# A nanobody against a bacterial large polyvalent protein associated domain

The starting design was a 121-residue nanobody that sat across a helix, a pair of acidic loops and the neighbouring strands of its target, a bacterial large polyvalent protein associated domain-containing protein. All structures and binding outcomes described here were computed, and none was measured.

Target sequence, possibly one domain of the protein: MSADGKKKYKIRHAAQQVAQRVKEDYPQVKTEIDFETIEAGEDAYVWITVDTPDLIDDVRAAACNYAGDFWEAEDIFIVPRMR

Starting nanobody: QVQLVESGGGLVQAGGSLRLSCAASGFISPYQISYWYRQAPGKEREWVAAISSIRGATRYADSVKGRFTISRDNAKNTVYLQMNSLKPEDTAVYYCNVDDFNSYTEDERYWGQGTQVTVSA

Structure prediction before any mutation:
């Protein structure tokens, strides 16, 4: 597997983990991983659909903390996006 | 309603330093990511650096690692880019960008007007 393929695999895994951990905390949310609409310098989006507006800030905080773990540990930049 | 104003650009000789500032006004979420981008004439916009407001984690483009440092002063709501060992290829308009992750106002990133950096040989 090329070095580029190993990086893509790690990015996908990190995005899946962020999405999974958010759903473990908030089972009602829906998530979608997006590699296409990112800006330069970003590795992936995790789109999070929250039907309960009162929860959005709490979900955002959790998602940002989980994404931050991958940024600090592996230099993988997953960006949570709320909708 | 959020406004970003870049400053600190100018003309400097190669090997010199500049510090850019990006001051924000208006409402900004405590959960934001701030970016610096740059664009030279006739070239695509290039990402330079990012900093997280939550964790303070930073990330740099390979072309600037070791020479540029992004930082944030939360009390002043201001993001900085310290640029050292400047090279002519760093010549560009530098833009700051803030993503506050607010999905209810559309996926809005806020951009400044840019500040020109010119590095002479």
């Amino acid at each position: 597997m090329s070095a580029d393929g190993k990086k893509k695999y790690k990015i996908r895994h990190a995005a899946q983990q962020v999405a999974q951990r958010v759903k473990e905390d908030y089972p009602q949310v829906k998530t979608e991983i997006d590699f296409e609409t990112i800006e330069a310098g970003e590795d992936a989006y995790v789109w999070i659909t929250v039907d309960t507006p009162d929860l959005i800030d709490d979900v955002r905080a959790a998602a940002c903390n989980y994404a931050g773990d991958f940024w600090e540990a592996e230099d993988i930049f997953i960006v949570p996006r709320m909708r | 309603q959020v406004q970003l104003v870049e400053s600190g650009g100018g003309l400097v000789q190669a090997g010199g330093s500049l510090r850019l500032s990006c001051a924000a006004s208006g409402f900004i979420s405590p959960y934001q990511i701030s970016y610096w981008y740059r664009q030279a004439p006739g070239k695509e916009r290039e990402w330079v650096a990012a900093i997280s407001s939550i964790r303070g984690a930073t990330r740099y483009a390979d072309s600037v690692k070791g020479r540029f440092t992004i930082s944030r002063d939360n009390a002043k709501n201001t993001v900085y880019l310290q640029m050292n060992s400047l090279k002519p290829e760093d010549t560009a308009v530098y833009y700051c960008n803030v993503d506050d992750f607010n999905s209810y106002t559309e996926d809005e990133r806020y951009w400044g007007q840019g500040t020109q950096v010119t590095v002479s040989a």

Residues are numbered sequentially along each chain, without an antibody numbering scheme, and every substitution is in the binder.

The binder's CDR2 gathered around target Trp71, with its Arg55 and Arg59 forming salt bridges to nearby carboxylates. CDR1 lay against target Arg60, Phe77 and Val79, while CDR3 reached the strand from Val79 to Arg83. The target loop from Glu39 to Asp43 met the binder's Tyr35, Arg109 and framework residues Tyr37, Arg45 and Trp47. Each variant was built on the best design so far, called the template, and compared with it.

## The surface around target Trp71 and Phe77

The first variant combined p.Ala57Met in CDR2 with p.Phe101Tyr in CDR3. Ala57 had touched target Trp71, and Phe101 had rested against target Arg60, Cys64 and Val79. The result was improved predicted binding, and both substitutions entered the template. Met57 reached target Glu72 as well as Trp71, Tyr101 kept only Val79, and binder Arg55 gained a hydrogen bond to the backbone of target Gly68. The longer side chain at 57 may have covered the helix better, though neither substitution was tested alone.

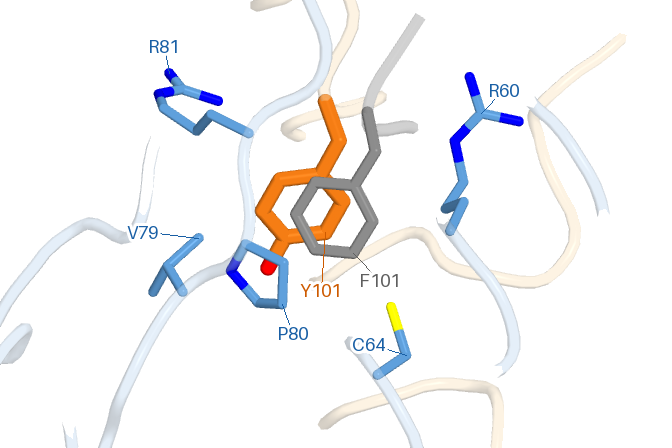
The p.Phe101Tyr site, with the old side chain in gray, the new one in orange, and target Arg60, Cys64, Val79, Pro80 and Arg81 in blue. The close-ups each come from a single predicted structure, whose polar contacts are dashed; some don't hold up in repeat predictions, and the text doesn't count them.

In CDR1, p.Ile33Pro came with p.Tyr35Arg. Ile33 had contacted target Phe77 and Val79, while Tyr35 lay against Phe77 and hydrogen-bonded to target Glu42. The prediction showed essentially no change from the template, which was retained. Arg35 formed a salt bridge with Glu42, Pro33 kept only Phe77, and binder Gln32 bonded to the backbone of target Pro80. New polar contacts may have offset the lost packing.

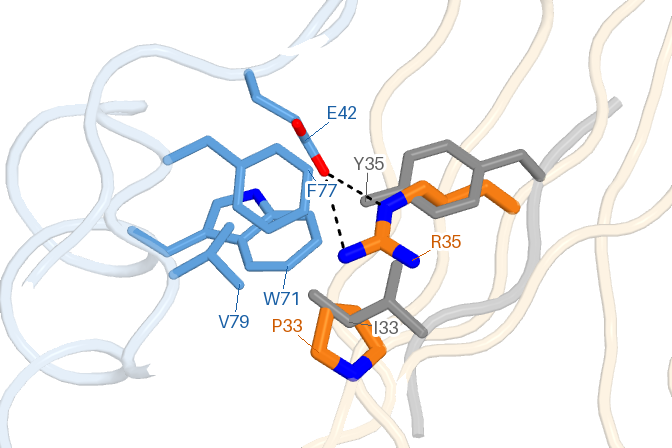
The p.Tyr35Arg and p.Ile33Pro sites with target Glu42, Trp71, Phe77 and Val79.

The substitution p.Thr58Trp changed a CDR2 residue whose backbone hydrogen-bonded to target Trp71. Compared with the template, it was predicted to reduce affinity and was dropped. The new tryptophan could not be placed reliably, so the contacts offer no explanation.

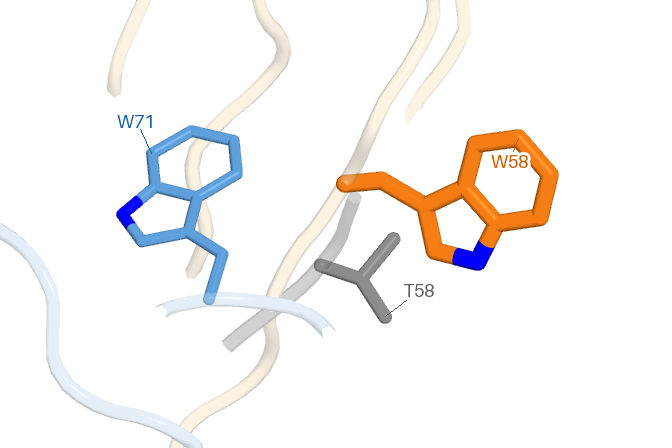
The p.Thr58Trp site with target Trp71.

Next, p.Met57Leu was paired with p.Ser103Pro. Met57 had lain on target Trp71 and Glu72, and Ser103 in CDR3 only grazed target Met82 and Arg83. Modelled binding improved, and both were carried forward. Leu57 added target Gly68 to its contacts, Pro103 met target Ile56, and binder Tyr101 reached Met82. A helical glycine leaves a hollow that leucine could fill, and proline could stiffen CDR3, so either might account for the gain.

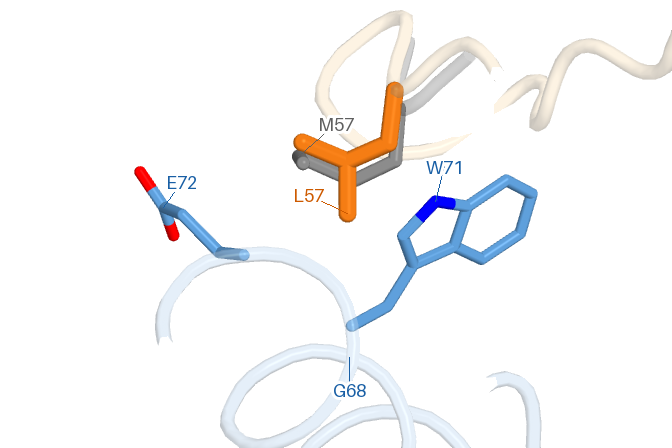
The p.Met57Leu site with target Gly68, Trp71 and Glu72.

## The acidic loop and the helix face

Another variant joined p.Ile33Val to p.Arg109Met. Ile33 had touched target Phe77 and Val79. Arg109, in CDR3, had lain along target Glu39 and formed a salt bridge with Glu42, close to the like charge of target Arg81. The prediction was a large regression from the template, and the pair was discarded. Val33 contacted target Trp71 and Phe77, while Met109 merely brushed Arg81. Losing the salt bridge probably outweighed any relief of repulsion, although the valine may have contributed.

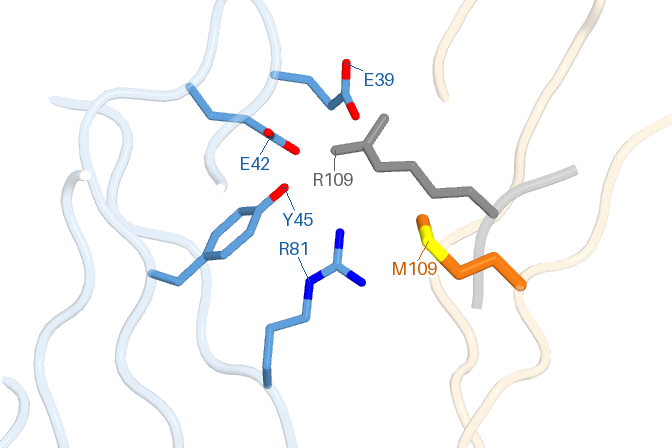
The p.Arg109Met site with target Glu39, Glu42, Tyr45 and Arg81.

The substitutions p.Arg55Gly and p.Pro103Leu were tried together. Arg55 in CDR2 had paired with target Asp69 and Glu72 and hydrogen-bonded to the backbone of Asn65 and Gly68, while Pro103 sat on target Ile56. This variant was predicted to reduce affinity sharply, and the template stood. Gly55 made no lasting contact, and Leu103 only skimmed target Ile56 and Arg60. Removing a positive charge from this acidic stretch of helix seems the likelier cause, though both changes could also have loosened their loops.

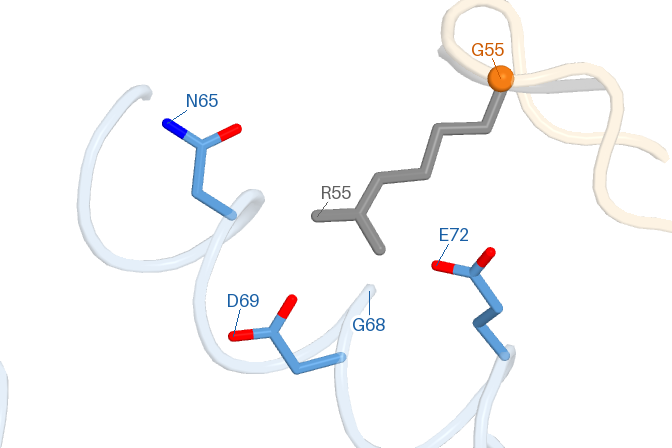
The p.Arg55Gly site with target Asn65, Gly68, Asp69 and Glu72.

Along the same helix, p.Tyr31Gly accompanied p.Leu57Thr. Tyr31 in CDR1 had covered target Arg60, Ala61 and Cys64, and Leu57 had covered target Gly68, Trp71 and Glu72. The outcome was poorer predicted binding, and neither was kept. Gly31 hardly reached the helix. Thr57 gained a hydrogen bond to Glu72 but lost Gly68, and binder Arg55 lost its bond to that glycine. The new polar contact apparently could not repay the packing given up at the two sites.

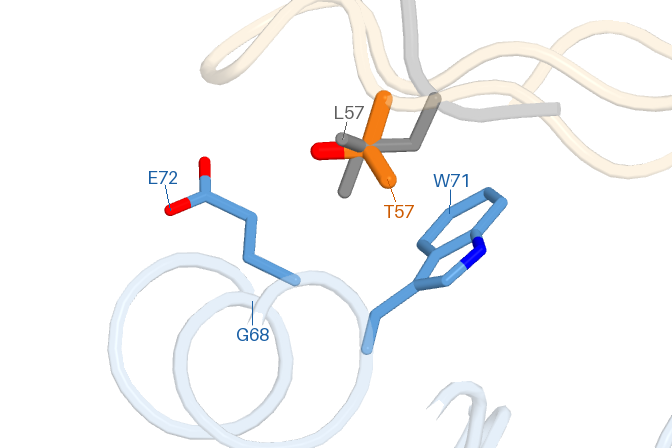
The p.Leu57Thr site with target Gly68, Trp71 and Glu72.

## Around target Glu42 and Arg81

In CDR3, p.Asp99Leu replaced an aspartate that formed a salt bridge with target Arg81 but also sat near the negative charge of target Glu42. The prediction was an improvement on the template, and Leu99 was adopted. It rested against Arg81, with no contact changes elsewhere. An aspartate is costly to bury beside another carboxylate, so removing that repulsion while keeping nonpolar contact with the arginine was plausibly worth more than the salt bridge.

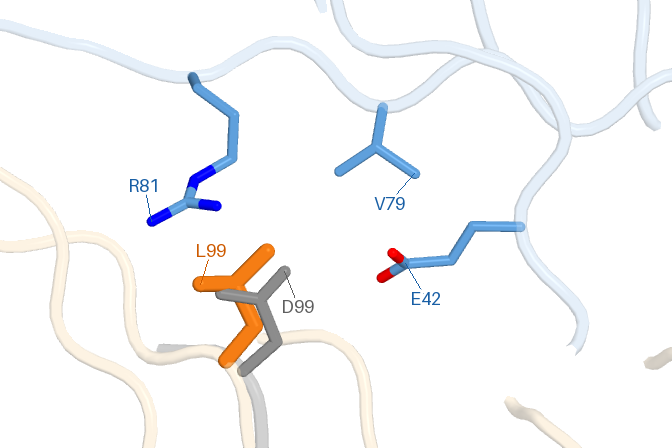
The p.Asp99Leu site with target Glu42, Val79 and Arg81.

Then came p.Ile51Tyr with p.Arg109His. Ile51 in CDR2 had only marginal contact with target Trp71, whereas Arg109 touched target Glu39, paired with Glu42 and hydrogen-bonded to Tyr45. Affinity was predicted to fall far below the template's, and the variant was set aside. Tyr51 found no stable partner, and His109 kept Glu39 and Tyr45 but lost the salt bridge. Histidine is shorter and mostly neutral, which suggests a need for charge here, although the tyrosine may also have disturbed CDR2.

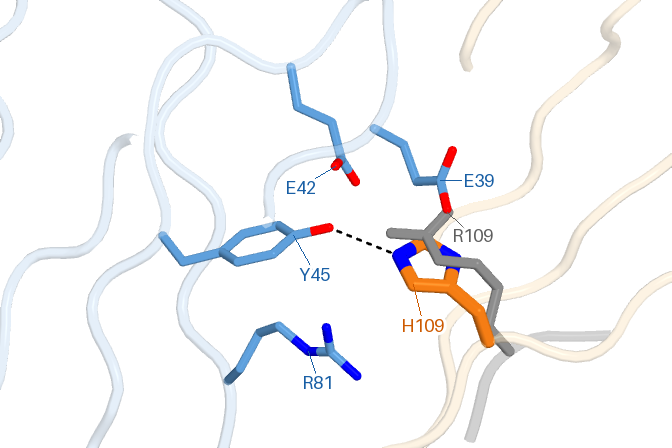
The p.Arg109His site with target Glu39, Glu42, Tyr45 and Arg81.

## The binder's CDR2 and CDR3 surfaces

The substitution p.Ser52Val altered a small CDR2 residue lying against target Trp71. Computed binding was poorer, so serine stayed. Val52 touched both Trp71 and target Phe77, but binder Leu57 lost target Gly68, and the backbone of binder Thr58 lost its hydrogen bond to Trp71. The branched side chain probably crowded its neighbours out of position.

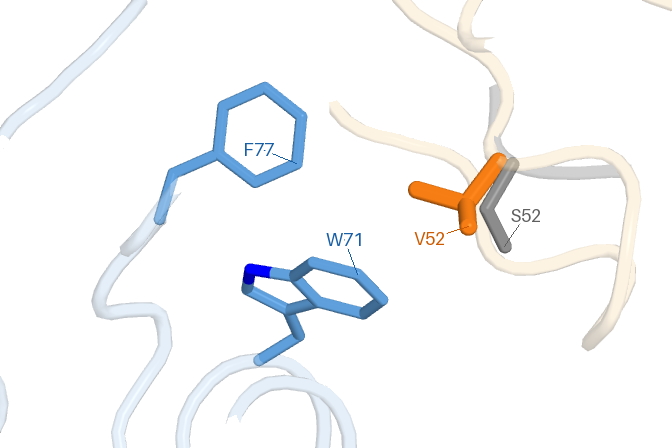
The p.Ser52Val site with target Trp71 and Phe77.

In CDR3, p.Tyr104Phe removed the hydroxyl from a residue with no persistent target contact in the template. Predicted binding was about the same, and the template was left as it was. Phe104 made no persistent contact either, consistent with a hydroxyl that contributed little to the interface.

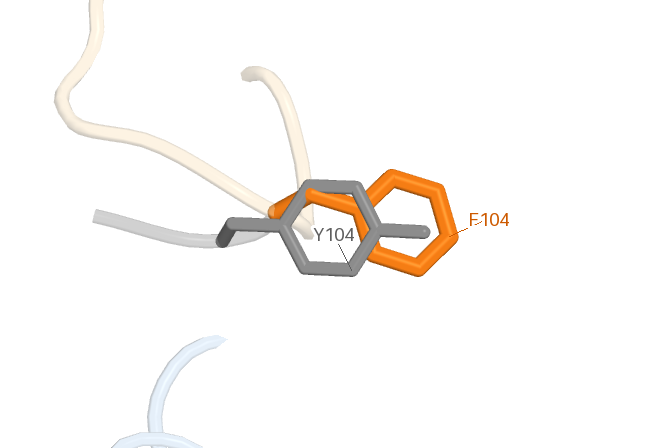
The p.Tyr104Phe site, with no target residue near enough to be drawn.

The single substitution p.Arg109Thr replaced the arginine that engaged target Glu39, Glu42 and Tyr45. Relative to the template, it was predicted to reduce affinity and was not kept. Thr109 lost those partners and only grazed target Arg81, while binder Tyr37 came away from target Ala40. This variant isolated position 109, and threonine presumably lacked both the reach and the charge to hold the acidic loop.

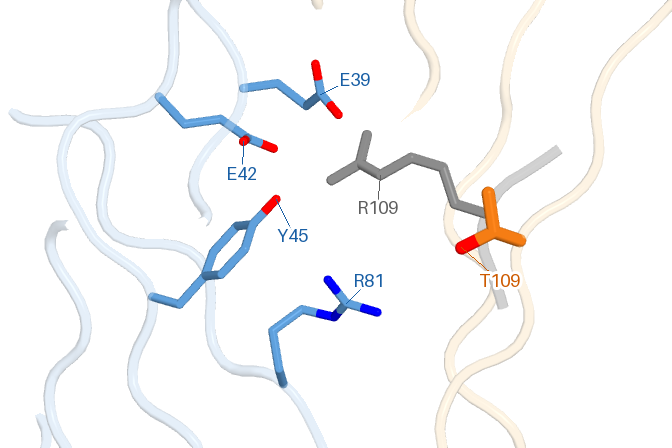
The p.Arg109Thr site with target Glu39, Glu42, Tyr45 and Arg81.

The pair p.Leu57Arg and p.Asn102Glu put a charge into each of CDR2 and CDR3. Leu57 had rested on target Gly68, Trp71 and Glu72, while Asn102 had no consistent partner. Predicted binding was much poorer, and both were dropped. Arg57 lost Gly68 and formed no salt bridge with Glu72, and Glu102 scarcely reached target Arg60. Hydrogen bonds from binder Arg55 to target Asn65 and from binder Thr58 to Trp71 also disappeared. Another arginine between binder Arg55 and Arg59 may have unsettled CDR2, but the glutamate's share is unknown.

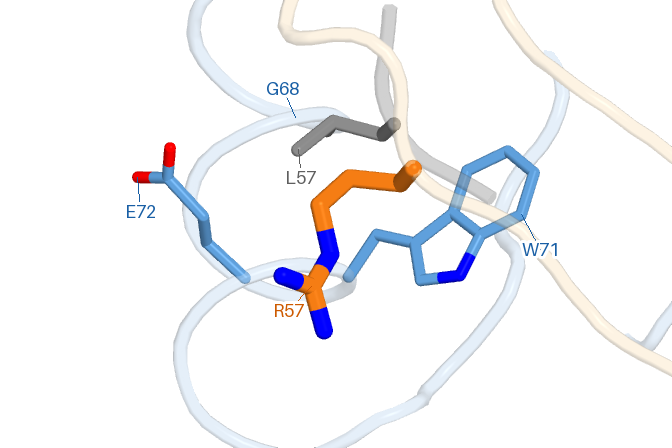
The p.Leu57Arg site with target Gly68, Trp71 and Glu72.

## CDR3 and the target's terminal strand

The substitution p.Asn102Pro changed that same unengaged asparagine on its own. The prediction was an improvement, and this variant became the template. Pro102 itself only brushed target Ile56. However, binder Asp107 now lay against target Met82 and made a main-chain hydrogen bond with its backbone, and binder Ile54 gained contact with target Cys64. Proline restricts backbone rotation, so it probably acted indirectly, favoring a loop shape that fitted the strand.

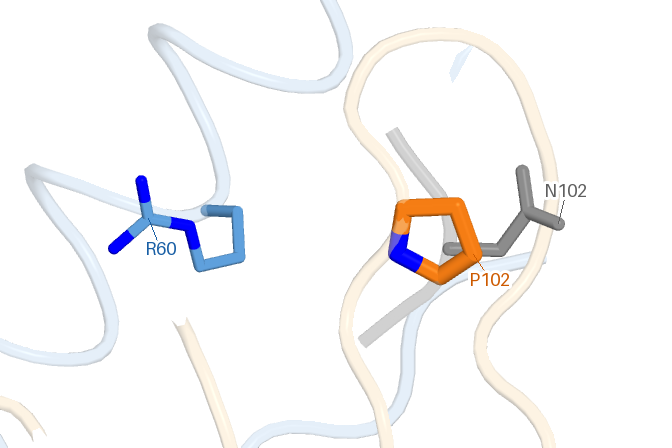
The p.Asn102Pro site with target Arg60.

With p.Leu99Phe, an aromatic ring replaced the leucine lying against target Arg81. This was predicted to reduce affinity greatly, so leucine remained. Phe99 touched target Val79 as well as Arg81, but binder Asp107 lost target Met82 and binder Ile54 lost target Cys64. Despite some new contacts elsewhere, the larger ring seems to have undone the arrangement that came with Pro102.

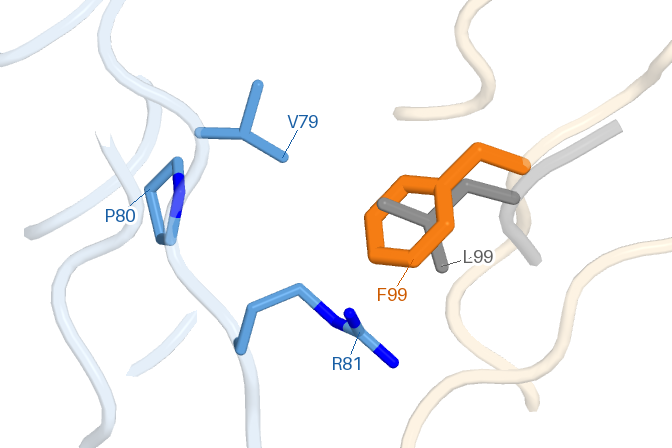
The p.Leu99Phe site with target Val79, Pro80 and Arg81.

The substitution p.Arg109Gly removed the side chain that met target Glu39, Glu42 and Tyr45. Modelled binding was far poorer, and the template was unchanged. Gly109 held no stable contact, binder Tyr35 lost its packing against target Glu42 and Phe77, and binder Tyr37 lost its bond to the backbone of target Ala40. The arginine may therefore have supported this whole patch as well as supplying a salt bridge.

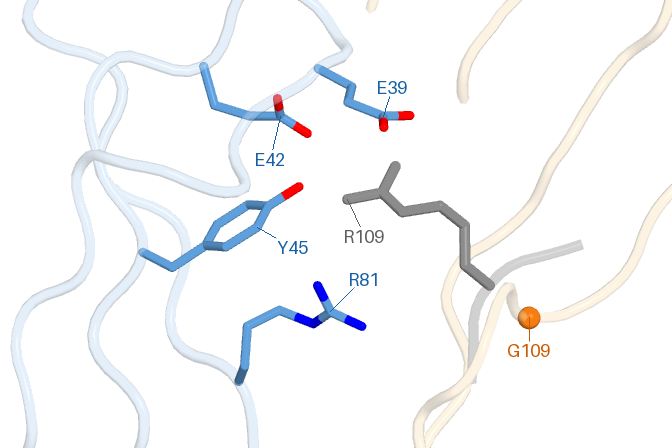
The p.Arg109Gly site with target Glu39, Glu42, Tyr45 and Arg81.

The substitution p.Tyr101Ile replaced a CDR3 tyrosine that spanned target Arg60, Cys64 and Met82 and hydrogen-bonded to the backbone of Pro80. The prediction was a regression from the template, so tyrosine was retained. Ile101 kept only Arg60, and binder Asp107 lost a salt bridge with target Arg81. Isoleucine was probably too short to link helix and strand, and its side chain cannot hydrogen-bond.

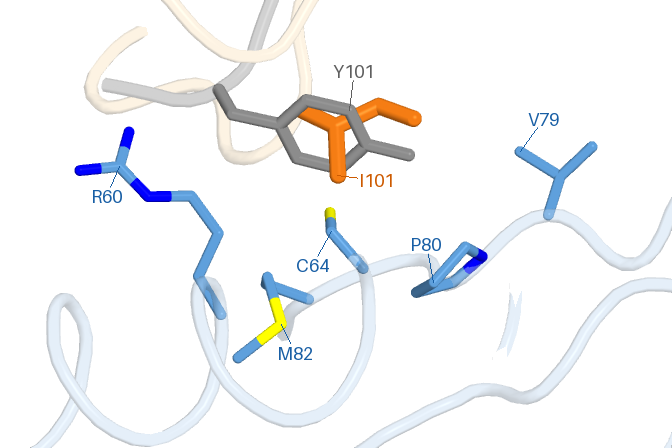
The p.Tyr101Ile site with target Arg60, Cys64, Val79, Pro80 and Met82.

## The whole interface

The best design carried p.Ala57Leu, p.Asp99Leu, p.Phe101Tyr, p.Asn102Pro and p.Ser103Pro. It was predicted to bind far better than the starting nanobody, and its interface was modelled with confidence.

Final sequence: QVQLVESGGGLVQAGGSLRLSCAASGFISPYQISYWYRQAPGKEREWVAAISSIRGLTRYADSVKGRFTISRDNAKNTVYLQMNSLKPEDTAVYYCNVLDYPPYTEDERYWGQGTQVTVSA

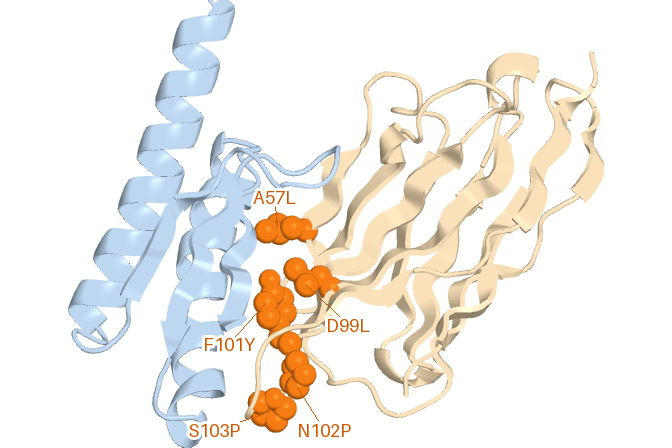
The final complex, with the target in pale blue, the binder in pale orange and the side chains that differ from the start as orange spheres.

The predictions favored a binder that met the target's acidic patches with long, positive side chains. The clearest case was binder Arg109, where every replacement lost the salt bridge to target Glu42 and fared worse. Binder Arg55 appeared to play a similar part opposite target Asp69 and Glu72, though it was changed only in a pair. Binder Arg59 and the framework contacts were present at both start and finish but were never varied.

Between those charges, the predictions favored closely fitted side chains on the binder: leucine at 57 over target Gly68 and Trp71, on evidence from paired substitutions; a small serine at 52; leucine at 99 beside target Arg81; and tyrosine at 101 between helix and strand. Proline was favored at 102, and perhaps at 103, probably for shaping CDR3. Position 104 tolerated phenylalanine, and positions 33 and 35 tolerated proline and arginine together.

The predictions argued against removing the binder's contact arginines, adding bulk at 52 or 58, placing an acid or an aromatic ring at 99 and, less certainly, stripping Tyr31 or making 57 polar. Both Val52 and Phe99 touched more of the target while their neighbours lost backbone hydrogen bonds, so an added contact was a poor guide to predicted affinity unless the surrounding interface stayed in place.